A phenylalanine flanked by leucines and a methionine marks this site, forming a greasy patch amid charged side chains on a largely helical surface. It belongs to a PhoU domain-containing protein from Gemmataceae, the target of a 94-residue minibinder. Every structure and binding effect described here was inferred by computation, and none was observed in an experiment.

Target sequence: MDEIAELRDALDRLHAAMDDLVVRGVRAAGSAHLARLTSLRDEFRTAGAEHLAEKLTTLVDAVQAGERSAAGALMRAVTTFRLFDRMLTLEVARGVLAPPPPAPEFGDEDAHEEDA

Starting binder: MSKKEFIKEAKKELKEILKDLEPIMSKKELKKFYKKLIKIVKKALKNQDKVSSKRAKRFVMIFINMLKILIKEDPKFLNMSKEDKVDVLMELVD

Co-folded model of the target and the binder:
């Protein structure tokens, strides 16, 4: 499974989790909600998306601490991940309409010079 | 490609993004945005084992490529006001 597919799957599950928090209210978040968000954070980190993992960490920390800023953190997370989702969707659509960019070679750790 | 060489190549790509943003961002905003982008790139590569480094470099390239596409081609982004464009991009990198 490539990194784009991993990111897509994680984003889909994240949107579902965030939508649930939006509908229920961030103060109603229970331990199961926090566990879902934390698992997704770890998935982004494992996929190499440290910036996205950090955004999610900020949200989790605010919700877990019961901070007044938790609703703002949720709104900022939704904005970031919605925009990233659009970016990823556009990248996939471009790949369908044009020949895919040269794929990184399987098992090759330093072939990225031609990818740049 | 070494981490140092990768960051150098990423900077070239990021500077092209800044050129595309010149019509909508002030000089001050461009500098702030670039600093945030460089921070994202460097953090992704920080404290990597060999497997994590490969995945982090992949993410950085995906992120840069997607950002280029968003700015140049996304009708929803292109139809935003200048202020909204700056706000969403700054939030993305913050």
């Amino acid at each position: 499974m490539d990194e784009i597919a991993e990111l897509r799957d994680a984003l889909d599950r994240l949107h579902a989790a965030m939508d649930d928090l939006v509908v229920r209210g961030v103060r109603a978040a229970g331990s199961a909600h926090l566990a879902r968000l934390t698992s997704l954070r770890d998935e982004f980190r494992t996929a190499g998306a440290e910036h996205l993992a950090e955004k999610l960490t900020t949200l989790v920390d605010a919700v877990q601490a019961g901070e007044r800023s938790a609703a703002g953190a949720l709104m900022r997370a939704v904005t970031t991940f919605r925009l990233f989702d659009r970016m990823l969707t556009l990248e996939v659509a471009r790949g369908v309409l044009a020949p895919p960019p040269p794929a990184p070679e399987f098992g090759d750790e330093d072939a990225h010079e031609e990818d740049a | 490609m070494s981490k140092k060489e990768f960051i150098k190549e990423a900077k070239k790509e990021l500077k092209e993004i800044l050129k595309d943003l010149e019509p909508i961002m002030s000089k001050k905003e461009l500098k702030k945005f670039y600093k945030k982008l460089i921070k994202i790139v460097k953090k992704a590569l920080k404290n990597q084992d060999k497997v994590s480094s490969k995945r982090a470099k992949r993410f950085v390239m995906i992120f840069i490529n997607m950002l280029k596409i968003l700015i140049k081609e996304d009708p929803k982004f292109l139809n935003m006001s200048k202020e909204d464009k700056v706000d969403v991009l700054m939030e993305l990198v913050d």

## Round 1: Arg55, Glu91 and Leu92

The binder received glutamate in place of Arg55, aspartate in place of Glu91 and isoleucine in place of Leu92. Arg55, on its third helix, had formed salt bridges with target Glu3 and Glu6 and a hydrogen bond to the Thr46 backbone. On its fifth helix, Glu91 had paired with target Lys55, and Leu92 had rested against target Leu83 and Met87.

The variant was predicted to be a severely compromised binder, and the start remained the current lead. It could not be placed reliably on the target. Putting an acid beside two glutamates was a plausible cause, although the three mutations could not be separated.

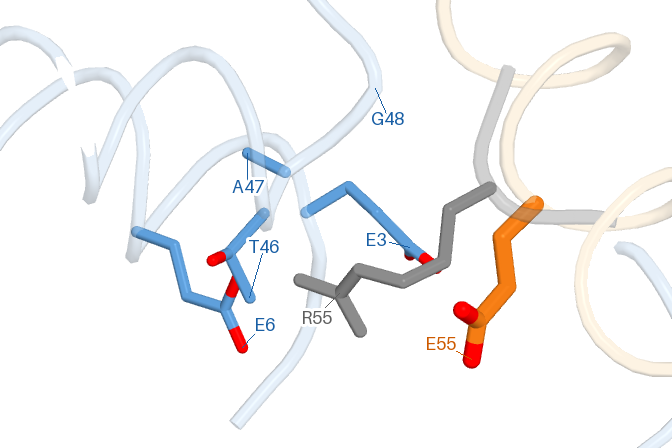
Glutamate in place of Arg55, overlaid on the earlier pose near target Glu3, Glu6 and Thr46, with the old side chain gray, the new one orange and target residues blue. In every panel, a dashed line is a polar contact in that particular model; the discussion ignores those that don't recur across predictions.

## Round 2: Asn79

Glycine went in place of Asn79, a residue of the binder's fourth helix with no lasting target contact. The modelled variant engaged the target less strongly than the current lead and was dropped. Its position was uncertain, and no lost contact explained the result. Glycine's flexibility may have destabilized the helix.

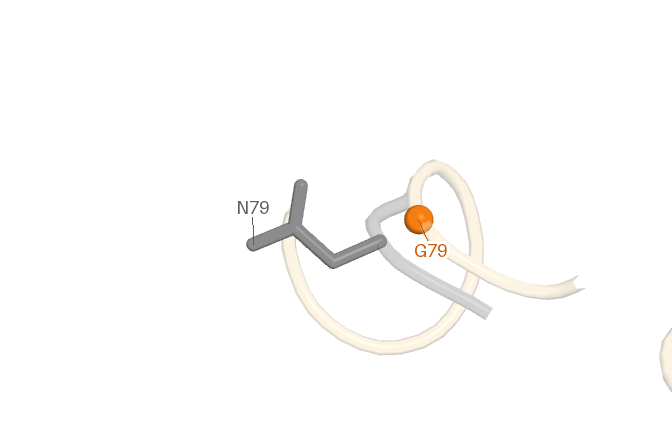
Glycine in place of Asn79, with no target residue near enough to draw.

## Round 3: Lys43

Next came tyrosine in place of Lys43, which lay along target Glu54 from the binder's second helix and formed a salt bridge with it. Predicted binding moved sharply downward, so lysine stayed. No dependable arrangement of the complex emerged. Tyrosine is uncharged, and losing the ion pair was the likely cost.

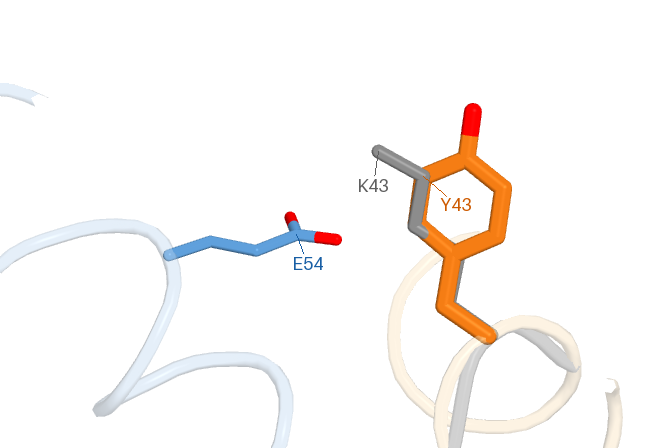
Tyrosine in place of Lys43, overlaid on the earlier pose beside target Glu54.

## Round 4: Lys43

The same binder position took isoleucine in place of Lys43, the partner of target Glu54. This mutation was expected to make binding much weaker and was discarded. The binder again lacked a trustworthy placement. An aromatic and an aliphatic replacement had now fared alike, which pointed to the missing charge.

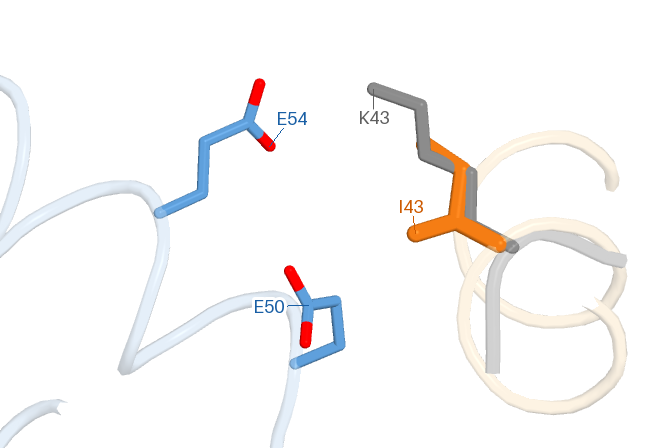
Isoleucine in place of Lys43, near target Glu50 and Glu54.

## Round 5: Met66

Valine was put in place of Met66, which reached from the binder's third helix to target Phe84, Met87, Leu88 and Glu91. The variant was expected to bind far more weakly than the current lead and was set aside. Its contacts could not be read with confidence. Valine branches next to the backbone, which may have suited this helical position poorly.

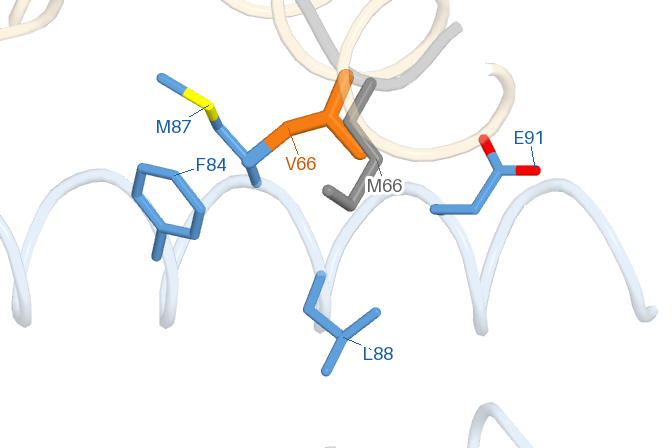
Valine in place of Met66, facing target Phe84, Met87, Leu88 and Glu91.

## Round 6: Ile40, Phe63 and Asn65

This round combined valine in place of Ile40, arginine in place of Phe63 and histidine in place of Asn65. These binder residues had respectively touched target His51, leaned on target Phe84 and hydrogen-bonded to target Glu91.

In the model, this form performed far worse than the current lead, and none of its mutations was kept. No convincing complex formed. Burying arginine against the greasy patch would be costly, but either of the other mutations could also have contributed.

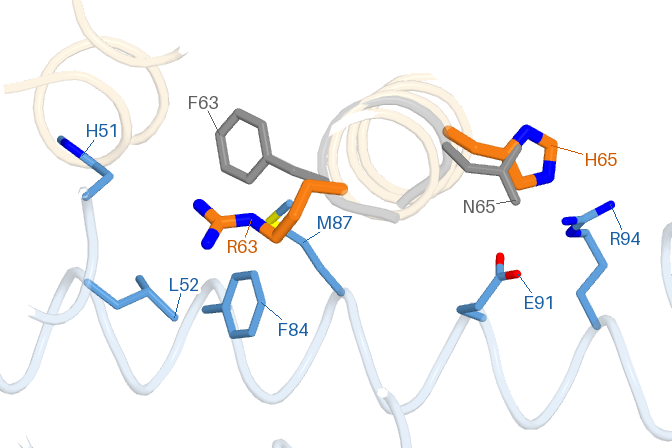
Arginine in place of Phe63 and histidine in place of Asn65, overlaid on the earlier pose near target Phe84, Met87 and Glu91.

## Round 7: Val93

Histidine went in place of Val93, which only grazed target His51 from the binder's fifth helix. The variant behaved computationally as a badly compromised binder and was rejected. It had no well-defined placement, and so faint an original contact did not account for so large an effect.

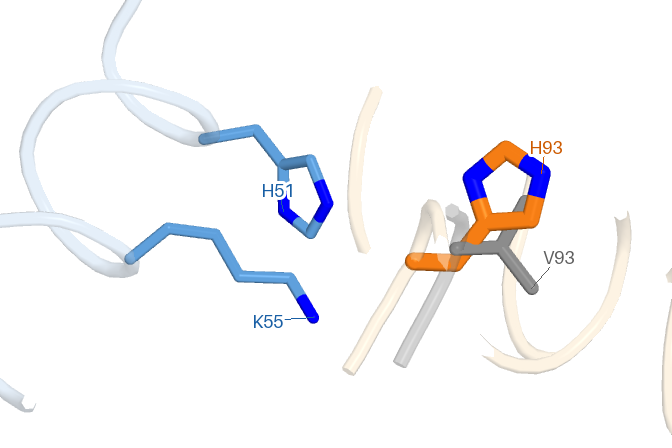
Histidine in place of Val93, overlaid on the earlier pose near target His51 and Lys55.

## Round 8: Arg55

The binder took aspartate in place of Arg55, the residue that bridged target Glu3 and Glu6 and also touched Thr46 and Ala47. The variant was predicted to engage the target much less strongly, leaving the start as the current lead. Its placement was unresolved. Here the charge reversal stood alone, supporting the inference that this acidic corner attracts a positive side chain and repels a negative one.

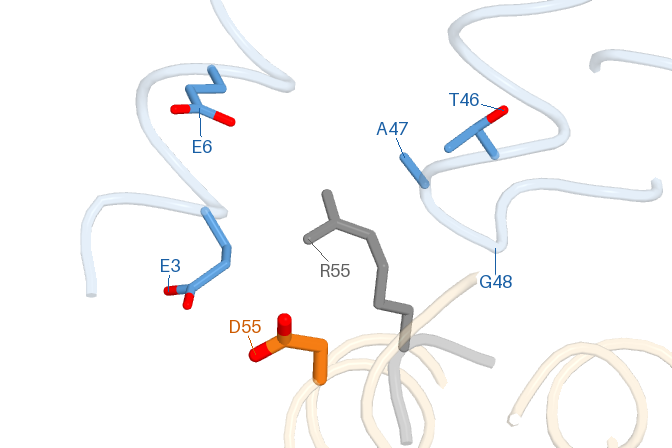
Aspartate in place of Arg55, near target Glu3, Glu6, Thr46 and Ala47.

## Round 9: Met66, Ile69 and Glu91

The mutations were alanine in place of Met66, threonine in place of Ile69 and glutamine in place of the binder's Glu91. Met66 had covered the greasy patch, and Ile69 had lain against target Leu90, Glu91 and Arg94. Binder Glu91 had paired with target Lys55 and touched Arg76.

Computed binding moved upward, and the variant became the current lead with all three mutations. Ala66 still touched target Met87 and Glu91, while Gln91 rested on target Thr79. Thr69 kept Leu90 and formed hydrogen bonds with target Glu91 and Arg94, so its hydroxyl plausibly suited this charged edge. Alanine favors helices more than valine does, which might reconcile this result with round 5. No single mutation could be credited, however.

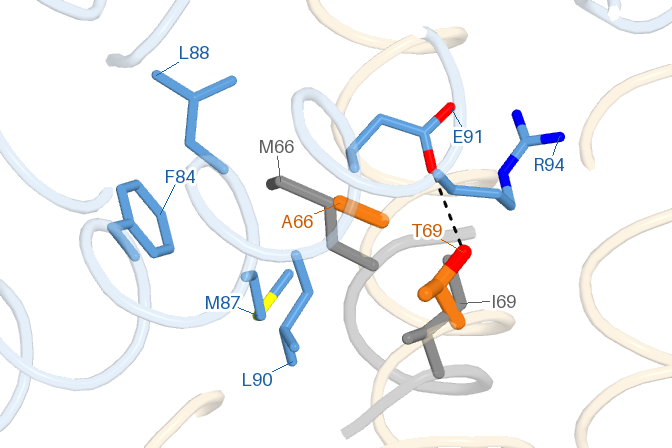
Alanine in place of Met66 and threonine in place of Ile69, near target Met87, Leu90, Glu91 and Arg94.

## Round 10: Glu73

Methionine was introduced in place of Glu73, on the binder's third helix, which had only brushed target Arg94. The mutation was predicted to make binding tighter and joined the current lead. Met73 settled against Arg94. An arginine has a hydrocarbon stem as well as a charged tip, and a flexible nonpolar neighbor probably made better use of it than the loosely engaged acid had.

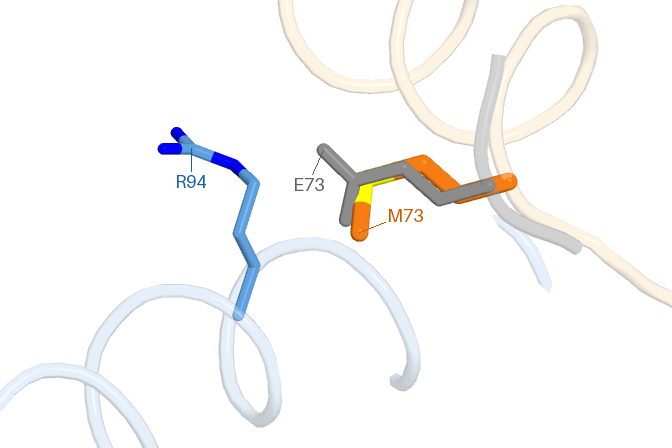
Methionine in place of Glu73, beside target Arg94.

## Round 11: Asp94

Asparagine went in place of Asp94, the binder's C-terminal residue, which made only glancing contact with target His51 and Lys55. The variant was expected to bind more tightly and became the current lead. Asn94 hydrogen-bonded through its backbone to target Lys55, and binder Val51 gained contact with target Thr46. Because the new bond used the backbone, the neutral side chain may have helped indirectly, by letting the chain end settle.

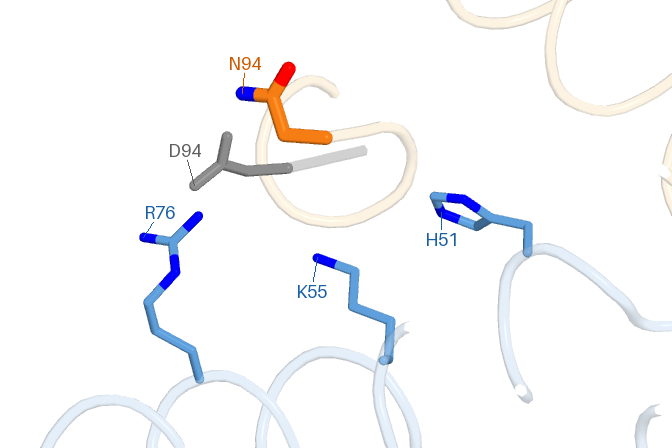
Asparagine in place of Asp94, near target His51, Lys55 and Arg76.

## Round 12: Lys43

Leucine was tried in place of the binder's Lys43, which now lay against target Glu50 as well as its salt-bridge partner Glu54. The modelled form performed worse than the current lead and was not kept. Leu43 touched both glutamates, but the salt bridge vanished and the binder shifted, loosening contacts with target Ala47 and Leu83. As with tyrosine and isoleucine, nonpolar bulk apparently could not stand in for charge.

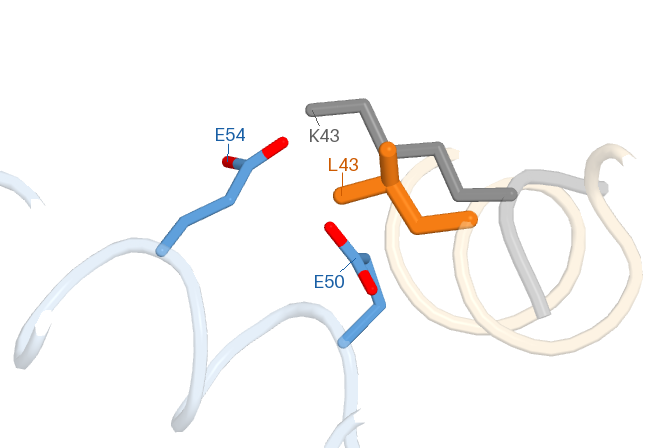
Leucine in place of Lys43, beside target Glu50 and Glu54.

## Round 13: Gln48

Arginine went in place of Gln48, a binder loop residue with no consistent target partner. The variant was predicted to be roughly equivalent to the current lead, which stayed unchanged. Arg48 hydrogen-bonded to the backbone of target Arg45, while binder Val51 lost touch with Thr46. The gain and loss may have cancelled.

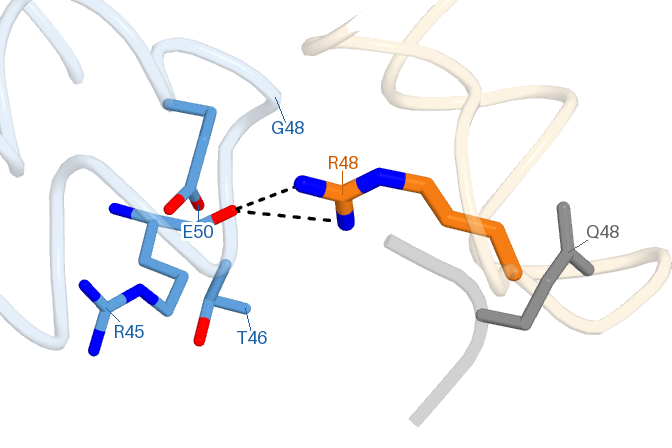
Arginine in place of Gln48, with the old binder overlaid on the new pose near target Arg45, Thr46 and Glu50.

## Round 14: Asn47

The same binder loop received arginine in place of Asn47, which had hydrogen-bonded to target Glu50. In the model, the variant engaged the target about as strongly as the current lead, and it was not adopted. Arg47 sat near the like charge of target Arg45. Contacts with target Thr46 and Ala47 lapsed, while binder Glu9 gained one with Phe106. An exposed loop may tolerate such repulsion because water screens it.

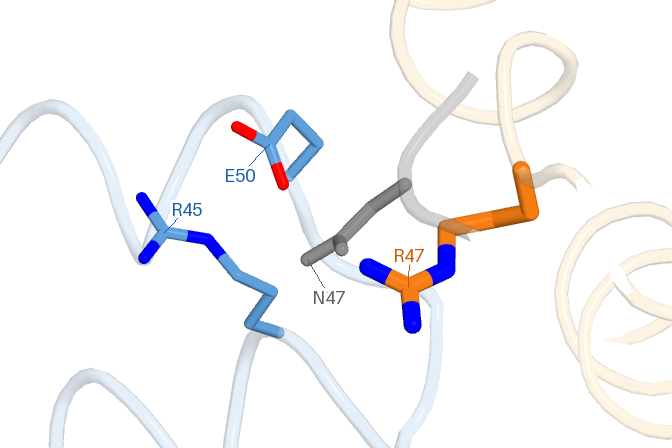
Arginine in place of Asn47, near target Arg45 and Glu50.

## Round 15: Leu70

Tyrosine was put in place of Leu70, which met target Leu83 and Met87 from the binder's third helix. Predicted binding moved neither up nor down appreciably, and leucine stayed. Tyr70 kept the same partners, suggesting that there was room for a ring but little to gain from one.

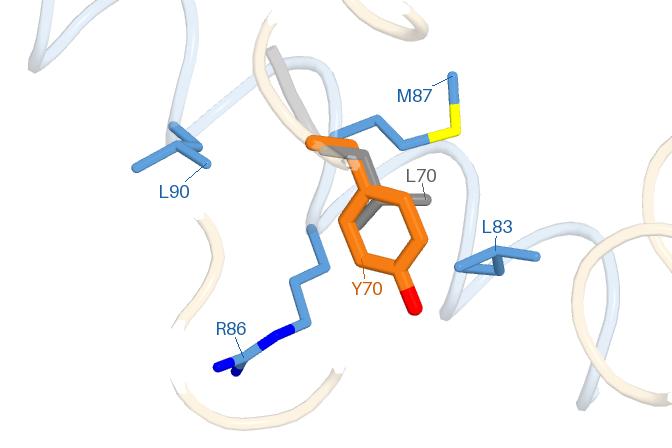
Tyrosine in place of Leu70, near target Leu83, Arg86, Met87 and Leu90.

## Round 16: Gln91

Leucine went in place of the binder's Gln91. In the current lead, that residue touched target Thr79, hydrogen-bonded to the Arg76 backbone and used its own backbone to bond with Lys55. The mutation was expected to leave binding essentially no different and was not retained. Leu91 preserved the Lys55 bond and nestled against Arg76 and Thr79, so nonpolar contact seemingly made up for the lost hydrogen bond.

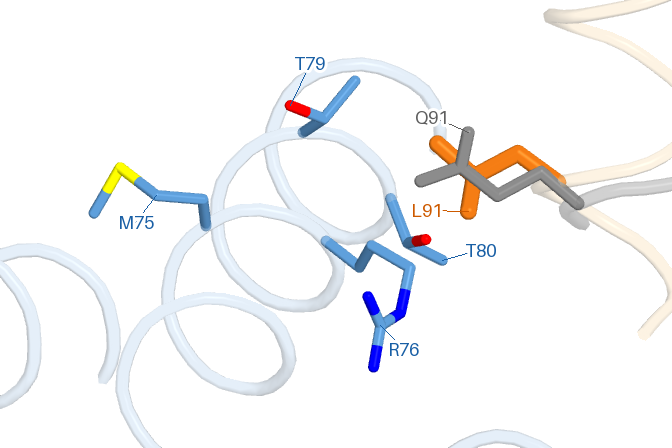
Leucine in place of Gln91, near target Arg76 and Thr79.

## Round 17: Phe63

The binder took tyrosine in place of Phe63, whose ring lay against target Phe84 and Met87. The variant was expected to bind more weakly than the current lead and was dropped. Tyr63 kept both neighbors, but binder Leu70 lost target Leu83, and a new backbone hydrogen bond from binder Asn94 to target His51 did not compensate. The added hydroxyl was probably unwelcome in nonpolar surroundings, as arginine may have been in round 6.

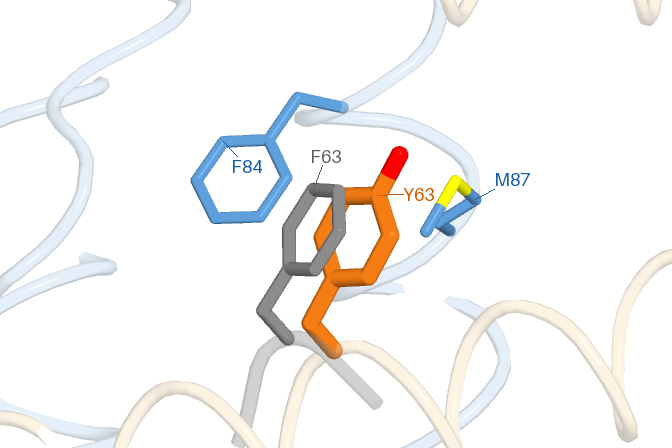
Tyrosine in place of Phe63, against target Phe84 and Met87.

## What the predictions favor

The best design was the lead from round 11, carrying Ala66, Thr69, Met73, Gln91 and Asn94. It was predicted to bind far better than the start, with a confidently modelled interface.

Final binder: MSKKEFIKEAKKELKEILKDLEPIMSKKELKKFYKKLIKIVKKALKNQDKVSSKRAKRFVMIFINALKTLIKMDPKFLNMSKEDKVDVLMQLVN

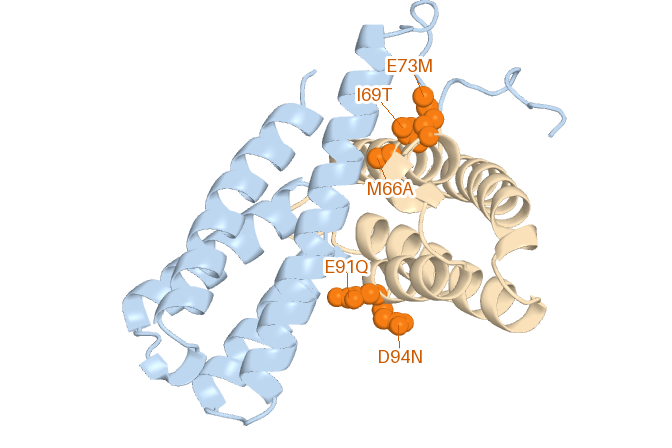
The whole final complex, with the target pale blue, the binder pale orange and the side chains that differ from the start as orange spheres.

The predictions favor a nonpolar center over target Leu83, Phe84 and Met87, supplied by binder Phe59, Phe63, Leu70 and Leu92. Tyrosine was tolerated at binder position 70 but disfavored at 63. At the target's acidic flanks they favor positive partners, with binder Arg55 and Arg58 facing Glu6 and Glu3, and Lys43 facing Glu54. Binder Asp74 supplied the reverse pairing with target Arg86.

Along target Leu90, Glu91 and Arg94, they favor methionine at binder position 73, with alanine at 66 and threonine at 69, although those two were tested only together with Gln91. Near target Lys55, the binder's tail held on through backbone hydrogen bonds, with glutamine or leucine acceptable at 91 and asparagine preferred to aspartate at 94.

The predictions argue against an acid at binder position 55, an uncharged residue at 43, valine at 66, glycine at 79 and histidine at 93. They offer no reward for arginine at loop positions 47 or 48.